# A nanobody against YkhA, edit by edit

The surface this nanobody covers on YkhA, a putative acyl-CoA thioester hydrolase from Bacillales, combines the face of a sheet with a neighbouring helical stretch. It mixes nonpolar patches with polar and charged side chains.

The target sequence is: MSLTPKKPAESQVEMADIILPAQTNALGTIFGGEVMSYVDRIASIAASRHSGQSVVTASFDSLDFLSPIRLGEVILLRAVVTWTGRTSMEIMVTIEAENSRTGERRVTGVSFLTFVAVDHAGRPVEVPPLEPETDAEKYQFELAKDRAAHRKQRREKFVY

The starting nanobody is: QVQLVESGGGLVQAGGSLRLSCAASGSSISKYDMGWYRQAPGKQRELVAVILLFGGTKYADSVEGRSTISSDNAKNTVYLQLSSLKPEDTAVYYCNAFDYSIRSKDPFKYYWGQGTQVTVSS

Backbone model:
């Protein structure tokens, strides 16, 4: 039994928001937890679009920053599915900051998350295979295979 | 918006070494994953090595242990050092840049050089 494959473009999501004082530390830079909240929410939408199901966050695999995001800047995010297992999906989230006065943008971080599709009873369900189309999408898919293998290896080392 | 030009290819004897260069213009290499691919006649283009923007390097199994990717941000140039060359390393070698930036229509953007021929004689 097979599901019709989906291309990354079919589920990608973008969002933007302005950084407010309540989200920043005393130096006027956004707290990491605020960024994680943006990232988790946009990634869950991409995972839901890909699977057509409710989803749960299985892991917040990484969040890497190049630079801080400051009060008054615009945070921009794009979520793209980069890999699928049987019931799981890896989502890559790119994070940008935009200077609200000049409109200049810079990539400030990247994050990878793993979601699992679930039915109404919370049981894992199969997801469509990912069909990378462009060379850039295939590049990310190949890197994602390595990330998935490392996640599996880590779980095997930490038996409860 | 980055333009990439490869150089340093040529004919080399098996067991020899070669250093490929990729000069970038129009944008800083520090904004991208910078990589090398190769394509032998009749085969699909394959990854050789990459420097990830967010740290680390990755190598294809076929060149691991005998290749080194490096960068010089001041010269805006990426290098691929190949050693212990084999006839099966014969290919056109391409430099590329992966752009993480958010674009309105495409999820990702790749930039490619024109390639440089490497020929390894037995």
């Amino acid at each position: 039994m097979s599901l019709t494959p989906k291309k990354p473009a079919e589920s990608q999501v973008e969002m933007a928001d302005i950084i407010l004082p309540a989200q920043t530390n005393a130096l006027g830079t956004i707290f990491g937890g605020e960024v994680m909240s943006y990232v988790d929410r946009i990634a869950s939408i991409a995972a839901s679009r890909h699977s057509g199901q409710s989803v749960v966050t299985a892991s917040f695999d990484s969040l890497d920053f190049l630079s801080p995001i400051r009060l008054g800047e615009v945070i921009l995010l794009r979520a793209v599915v980069t890999w699928t297992g049987r019931t799981s999906m890896e989502i890559m989230v790119t994070i940008e900051a935009e200077n609200s006065r000049t409109g200049e943008r810079r990539v400030t971080g990247v994050s990878f998350l793993t979601f699992v599709a679930v039915d109404h009873a919370g049981r894992p369900v199969e997801v469509p295979p990912l069909e990378p189309e462009t060379d850039a999408e295939k590049y990310q898919f190949e890197l994602a295979k390595d990330r998935a293998a490392h996640r599996k290896q880590r779980r095997e080392k930490f038996v409860y | 918006q980055v333009q990439l030009v490869e150089s340093g290819g040529g004919l080399v004897q098996a067991g020899g070494s070669l250093r490929l260069s990729c000069a970038a213009s129009g944008s800083s290499i520090s904004k991208y994953d910078m990589g090398w691919y190769r394509q032998a006649p009749g085969k699909q283009r394959e990854l050789v090595a990459v420097i990830l923007l967010f740290g680390g390097t990755k190598y294809a199994d076929s060149v691991e242990g005998r290749s080194t990717i490096s960068s010089d941000n001041a010269k805006n140039t990426v290098y691929l050092q190949l050693s212990s060359l084999k006839p099966e390393d014969t290919a056109v070698y391409y430099c590329n840049a992966f752009d993480y930036s958010i674009r309105s229509k495409d999820p990702f953007k790749y930039y490619w050089g024109q390639g440089t021929q490497v020929t390894v004689s037995s």

Numbering runs sequentially along each chain, with no antibody scheme. All structures and outcomes here are computed, not measured: a change in binding means a change in how a model rates the interface. Each step edits the template, which is the best design so far, and edited residues always belong to the binder.

1. What would you expect F98->N, in CDR3, to do to binding? The prediction is that it weakens it greatly. F98 rests against A136, Y139 and Q140 on the target's helix, whereas the asparagine variant has no reliable placement. A small polar amide is probably a poor substitute for that broad nonpolar ring.

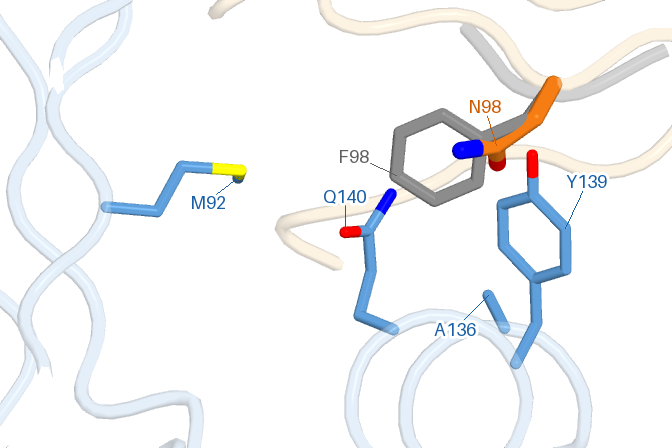
F98->N beside the target's A136, Y139 and Q140, with the old side chain gray, the new one orange and target residues blue. Here and below, any dashes link polar atoms that lie close in one sampled model; the text follows the consensus of the predictions, so the two can differ.

2. Is F54->Y, in CDR2, a help, a hindrance or neither? A predicted help, so it joins the template. The ring keeps the target's D64 and V110 and trades L66 and G109 for F112. Elsewhere, the binder's Y100 gains a hydrogen bond to Q140, while L52 and P107 lose contact with L143 and Q12, respectively. The added hydroxyl shows no bond of its own, so the benefit may come from reseating the ring.

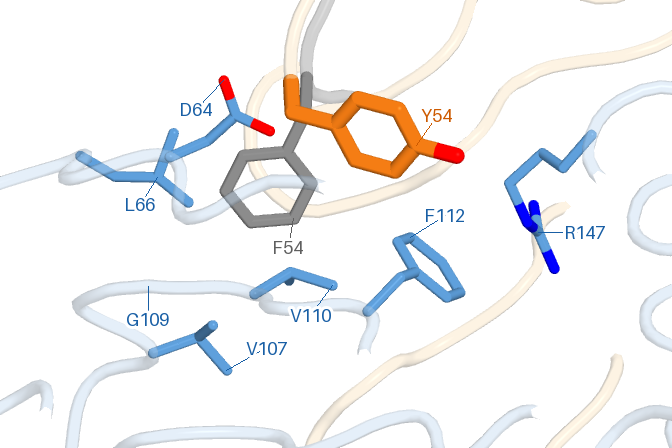
F54->Y among the target's D64, L66, G109, V110 and F112.

3. What is your call on D33->Q, in CDR1: keep, cut or indifferent? Cut; predicted binding is far worse. D33 touches and hydrogen-bonds to the target's Y139, but with glutamine the model cannot settle on a complex. The short carboxylate may supply a reach and charge that the longer, neutral amide lacks.

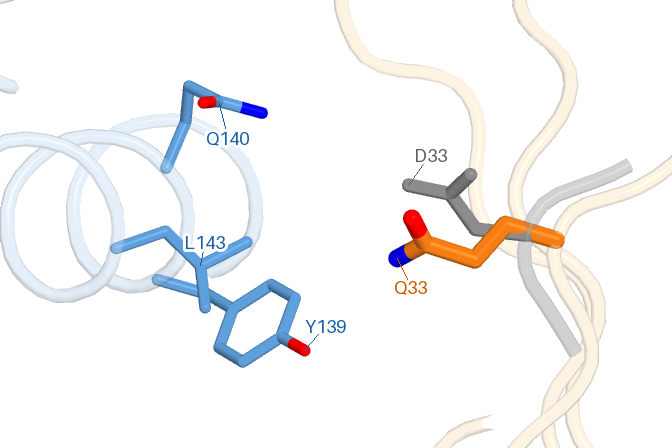
D33->Q near the target's Y139, Q140 and L143.

4. Would Y100->R, in CDR3, hurt how the binder sticks? Yes, it is predicted to hurt badly. Y100 lies on the target's M92 and V110, bonds to Q140, and makes backbone hydrogen bonds to R78 and T94. Arginine leaves the docking uncertain, plausibly because a flexible, charged chain cannot replace a ring on this largely nonpolar patch.

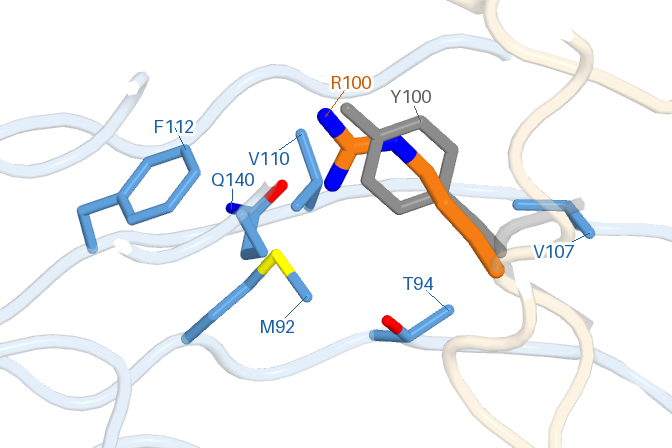
Y100->R with the target's M92, T94, V110 and Q140.

5. Would F98->H make the binder better? Probably not; it looks much worse in the model. Where phenylalanine meets the target's A136, Y139 and Q140, histidine only grazes Q140. The binder shifts, and despite new contacts elsewhere, its D33 and V50 both let go of Y139. A smaller, more polar ring seems unable to hold this spot.

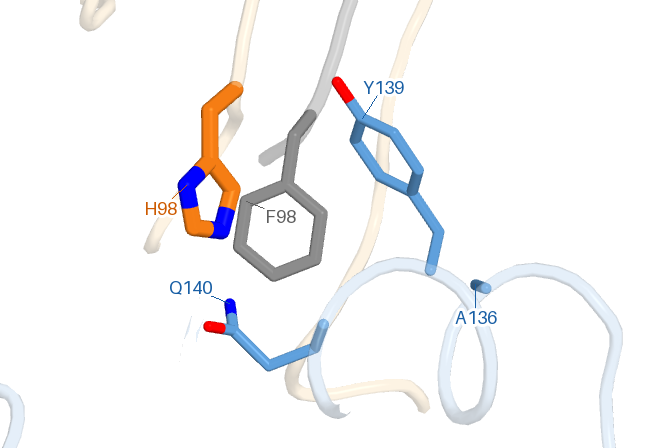
F98->H beside the target's A136, Y139 and Q140.

6. What should D106->S, in CDR3, do to binding? It is predicted to strengthen it, and the edit is carried forward. In the template, D106 only brushes the target's Q12 and R78; S106 makes a backbone hydrogen bond to R78, as the starting design did. A small, neutral side chain may help the loop settle, though that bond is thin evidence for a cause.

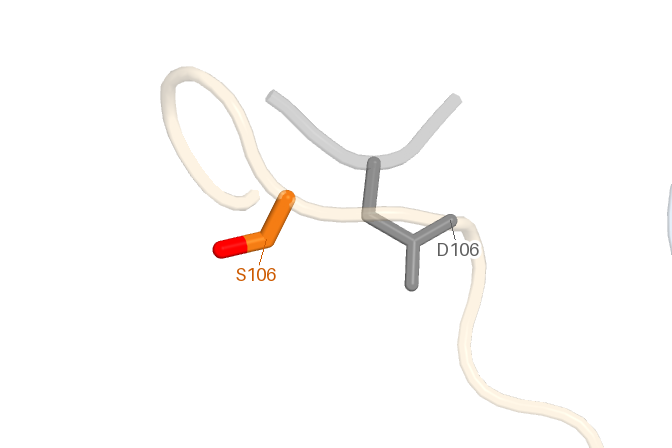
D106->S, with no target residue close enough to be drawn.

7. What is your verdict on Y100->I: help, hindrance or neither? A large predicted hindrance. Tyrosine here covers the target's M92, V107 and V110 and bonds to Q140, while the isoleucine variant yields no trustworthy complex. Being nonpolar is apparently not enough, as this branched side chain has neither the flat face nor the hydroxyl.

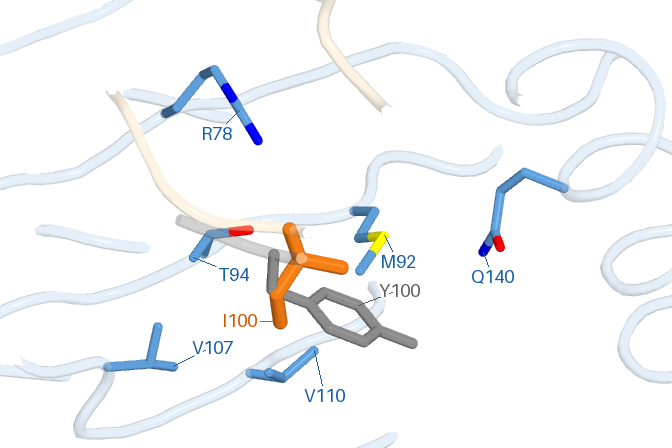
Y100->I among the target's M92, V107, V110 and Q140.

8. Keep, cut or indifferent on F98->W? Cut; modelled binding falls sharply. Phenylalanine's fit against the target's A136, Y139 and Q140 gives way to an arrangement the model cannot pin down. Tryptophan is aromatic too, but its double ring may be too bulky for the space.

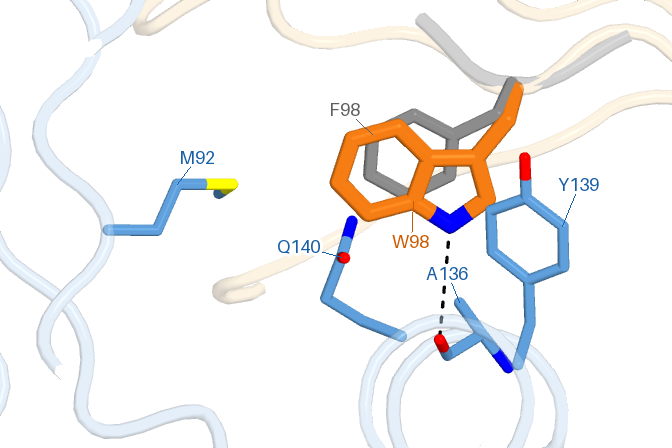
F98->W beside the target's M92, A136, Y139 and Q140.

9. Would Y100->R hurt now that the template carries S106? Yes, the predicted loss is again large. Tyrosine reaches the target's M92, V107, V110 and Q140, and arginine once more produces no dependable binding position. The change further along CDR3 does not rescue it.

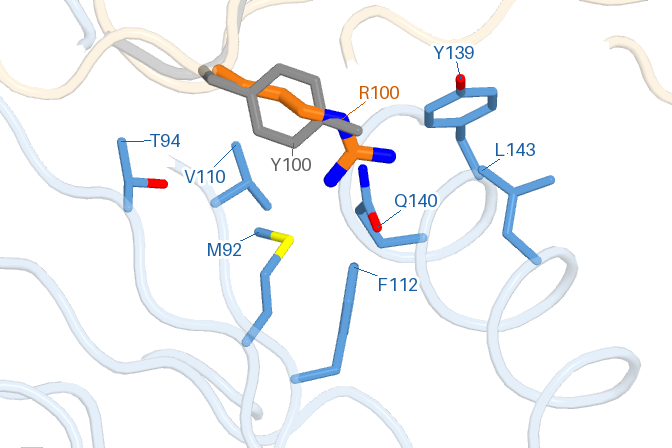
Y100->R laid onto the earlier design's pose, near the target's M92, V110 and Q140.

10. Would Y110->L, late in CDR3, make the binder better? Probably, yes: predicted binding improves, and the template takes the edit. Leucine touches the same target residues as tyrosine, D135, A136 and Y139. The gains are elsewhere, with the binder's framework Y37 meeting Y139, framework W112 hydrogen-bonding to D135, and P107 contacting V80. The smaller side chain may let the framework draw closer to the helix.

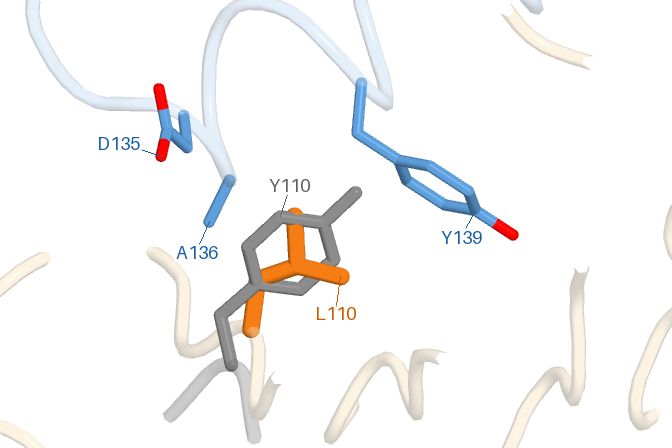
Y110->L against the target's D135, A136 and Y139.

11. What do you expect F98->M to do to binding? It should weaken it greatly, by the model's estimate. Methionine retains the target's A136 and Y139 but misses Q140. The binder's Y100 also comes off V110, and a new bond from Y54 to R147 does not compensate. Together with the other substitutions here, this suggests a need for phenylalanine's particular shape as well as its nonpolar character.

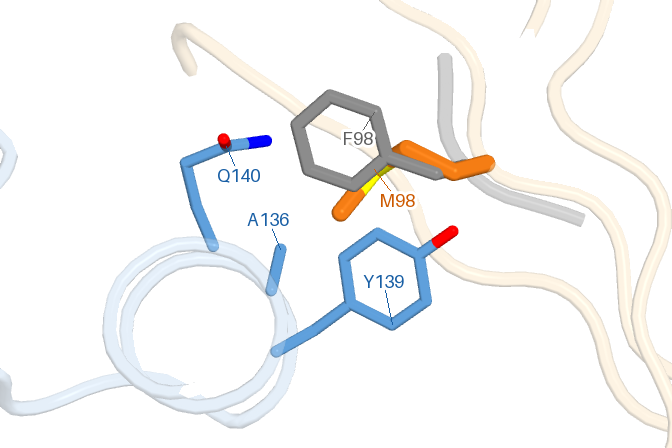
F98->M beside the target's A136, Y139 and Q140.

12. Does Y100->L count as a help, a hindrance or neither? A serious hindrance, the prediction says. Leucine keeps the target's M92 and V110, adds contact with T94 and V107, and makes backbone bonds to R78 and T94, but tyrosine's bond to Q140 is gone. The binder's D33 also loses Y139, which N96 picks up, and Y54 leaves F112. Tyrosine may matter because it links the sheet to the helix.

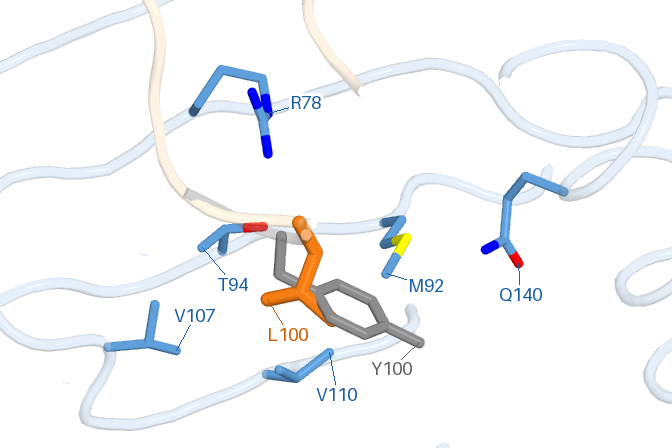
Y100->L among the target's R78, M92, T94, V107, V110 and Q140.

13. Your call on F108->W, in CDR3: keep, cut or indifferent? Indifferent; predicted binding is about level, so the template keeps F108. Tryptophan preserves contact with the target's V80, M92, A136, E137 and Q140 and adds T82, while the binder's K58 slips off L143 and P107 off V80. There seems to be room for a larger ring, but no net reward.

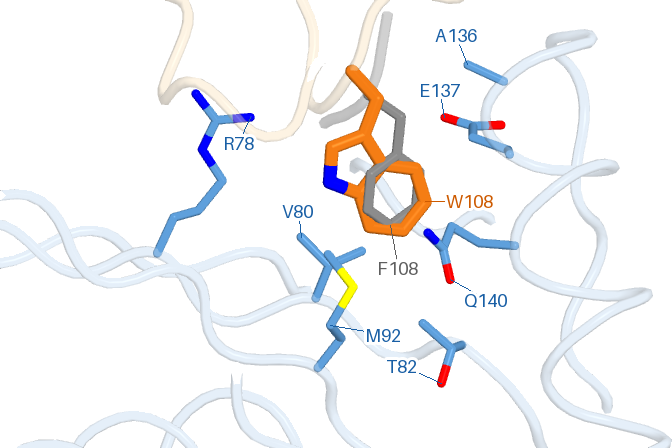
F108->W among the target's V80, T82, M92, A136, E137 and Q140.

14. Would D33->E hurt the binder's hold? Yes, the expected damage is large. Aspartate bonds to the target's Y139, whereas glutamate finds no stable partner. The binder's Y37 and N96 engage Y139 instead, but Y100 loses its bond to Q140 and K58 its contact with L143. Since the charge is unchanged, the extra length is the likely problem.

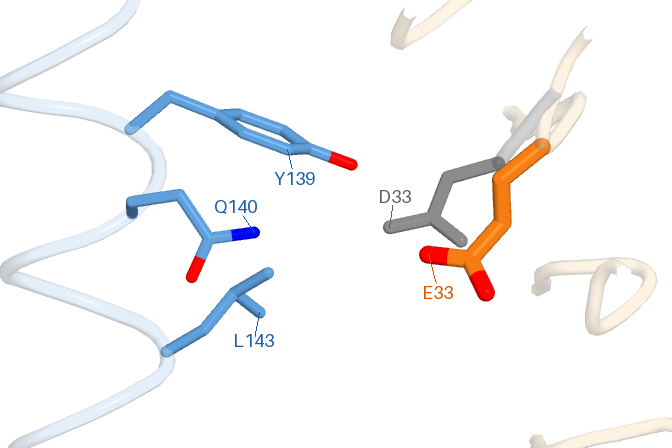
D33->E near the target's Y139, Q140 and L143.

15. Would V50->D, in CDR2, improve the binder? Probably not; the modelled result is far worse. Valine sits against the target's Y139, while aspartate only skims Y139 and L143. The binder's L52 regains L143, but L53 loses L66 and W112 its bond to D135. A charge is probably costly where a nonpolar group met the tyrosine ring.

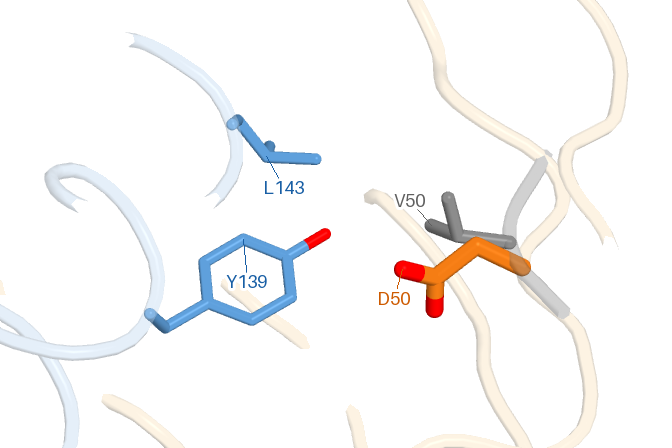
V50->D beside the target's Y139 and L143.

16. What effect on binding do you expect from L110->F? A steep predicted drop. Both side chains touch the target's D135, A136 and Y139, yet with phenylalanine the binder's Y37 leaves Y139, W112 releases D135, and S101 loses its backbone bond to R78. As with the original tyrosine, a ring here may hold the framework away.

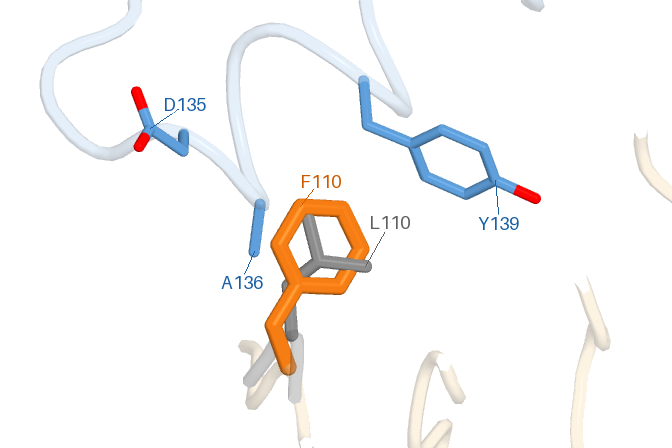
L110->F against the target's D135, A136 and Y139.

17. And the verdict on D33->G: help, hindrance or neither? A major hindrance in the prediction. With no side chain, glycine hardly reaches the target's Y139 and loses aspartate's hydrogen bond. The binder's Y100 and W112 also lose their bonds to Q140 and D135. Shortening this residue fares poorly, as lengthening it does, which points to a precise fit for aspartate.

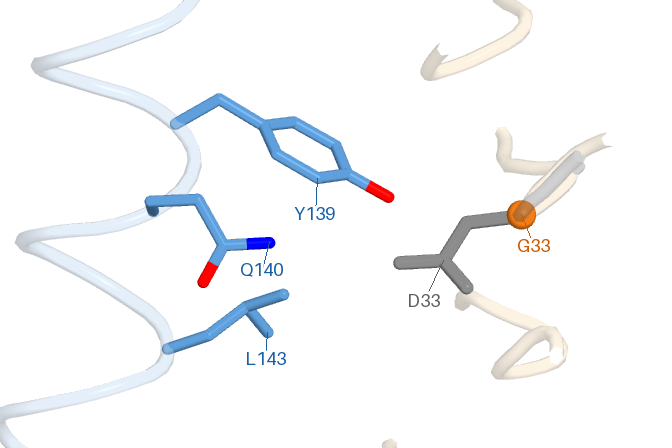
D33->G near the target's Y139, Q140 and L143.

The best design overall carries F54->Y, D106->S and Y110->L. It is predicted to bind far better than the start, and the model is confident in its interface.

Its sequence is: QVQLVESGGGLVQAGGSLRLSCAASGSSISKYDMGWYRQAPGKQRELVAVILLYGGTKYADSVEGRSTISSDNAKNTVYLQLSSLKPEDTAVYYCNAFDYSIRSKSPFKLYWGQGTQVTVSS

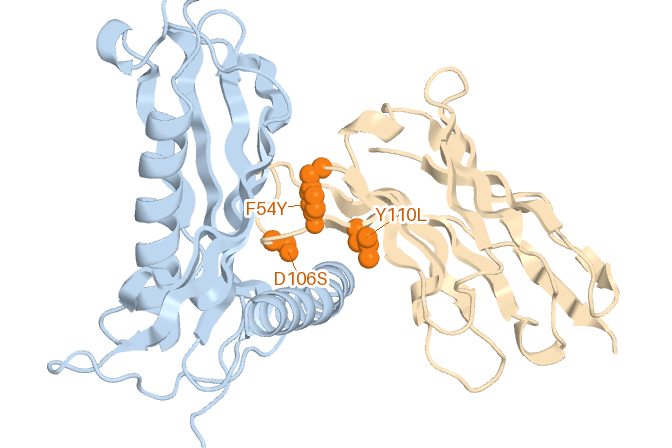
The final complex, with the target pale blue, the binder pale orange and side chains that differ from the start shown as orange spheres.

So what does this target want? On its helix, the predictions favor surrounding Y139 with closely fitted binder side chains: a short, hydrogen-bonding aspartate at 33, a small nonpolar valine at 50, phenylalanine at 98, and leucine at 110, which appears to leave room for framework Y37 and W112.

On the sheet, they favor tyrosine at binder position 100, spanning from the target's M92 and V110 to Q140, and tyrosine at 54, against D64, V110 and F112. Serine beats aspartate at 106, and either phenylalanine or tryptophan serves at 108. The binder's I102 and P107 also lie along the sheet, and its K58 forms a salt bridge with the target's D146, though these positions go untested.

The predictions argue against resizing D33, putting a negative charge at 50, swapping F98 even for another ring, replacing Y100 with an aliphatic or positively charged residue, and placing an aromatic ring at 110.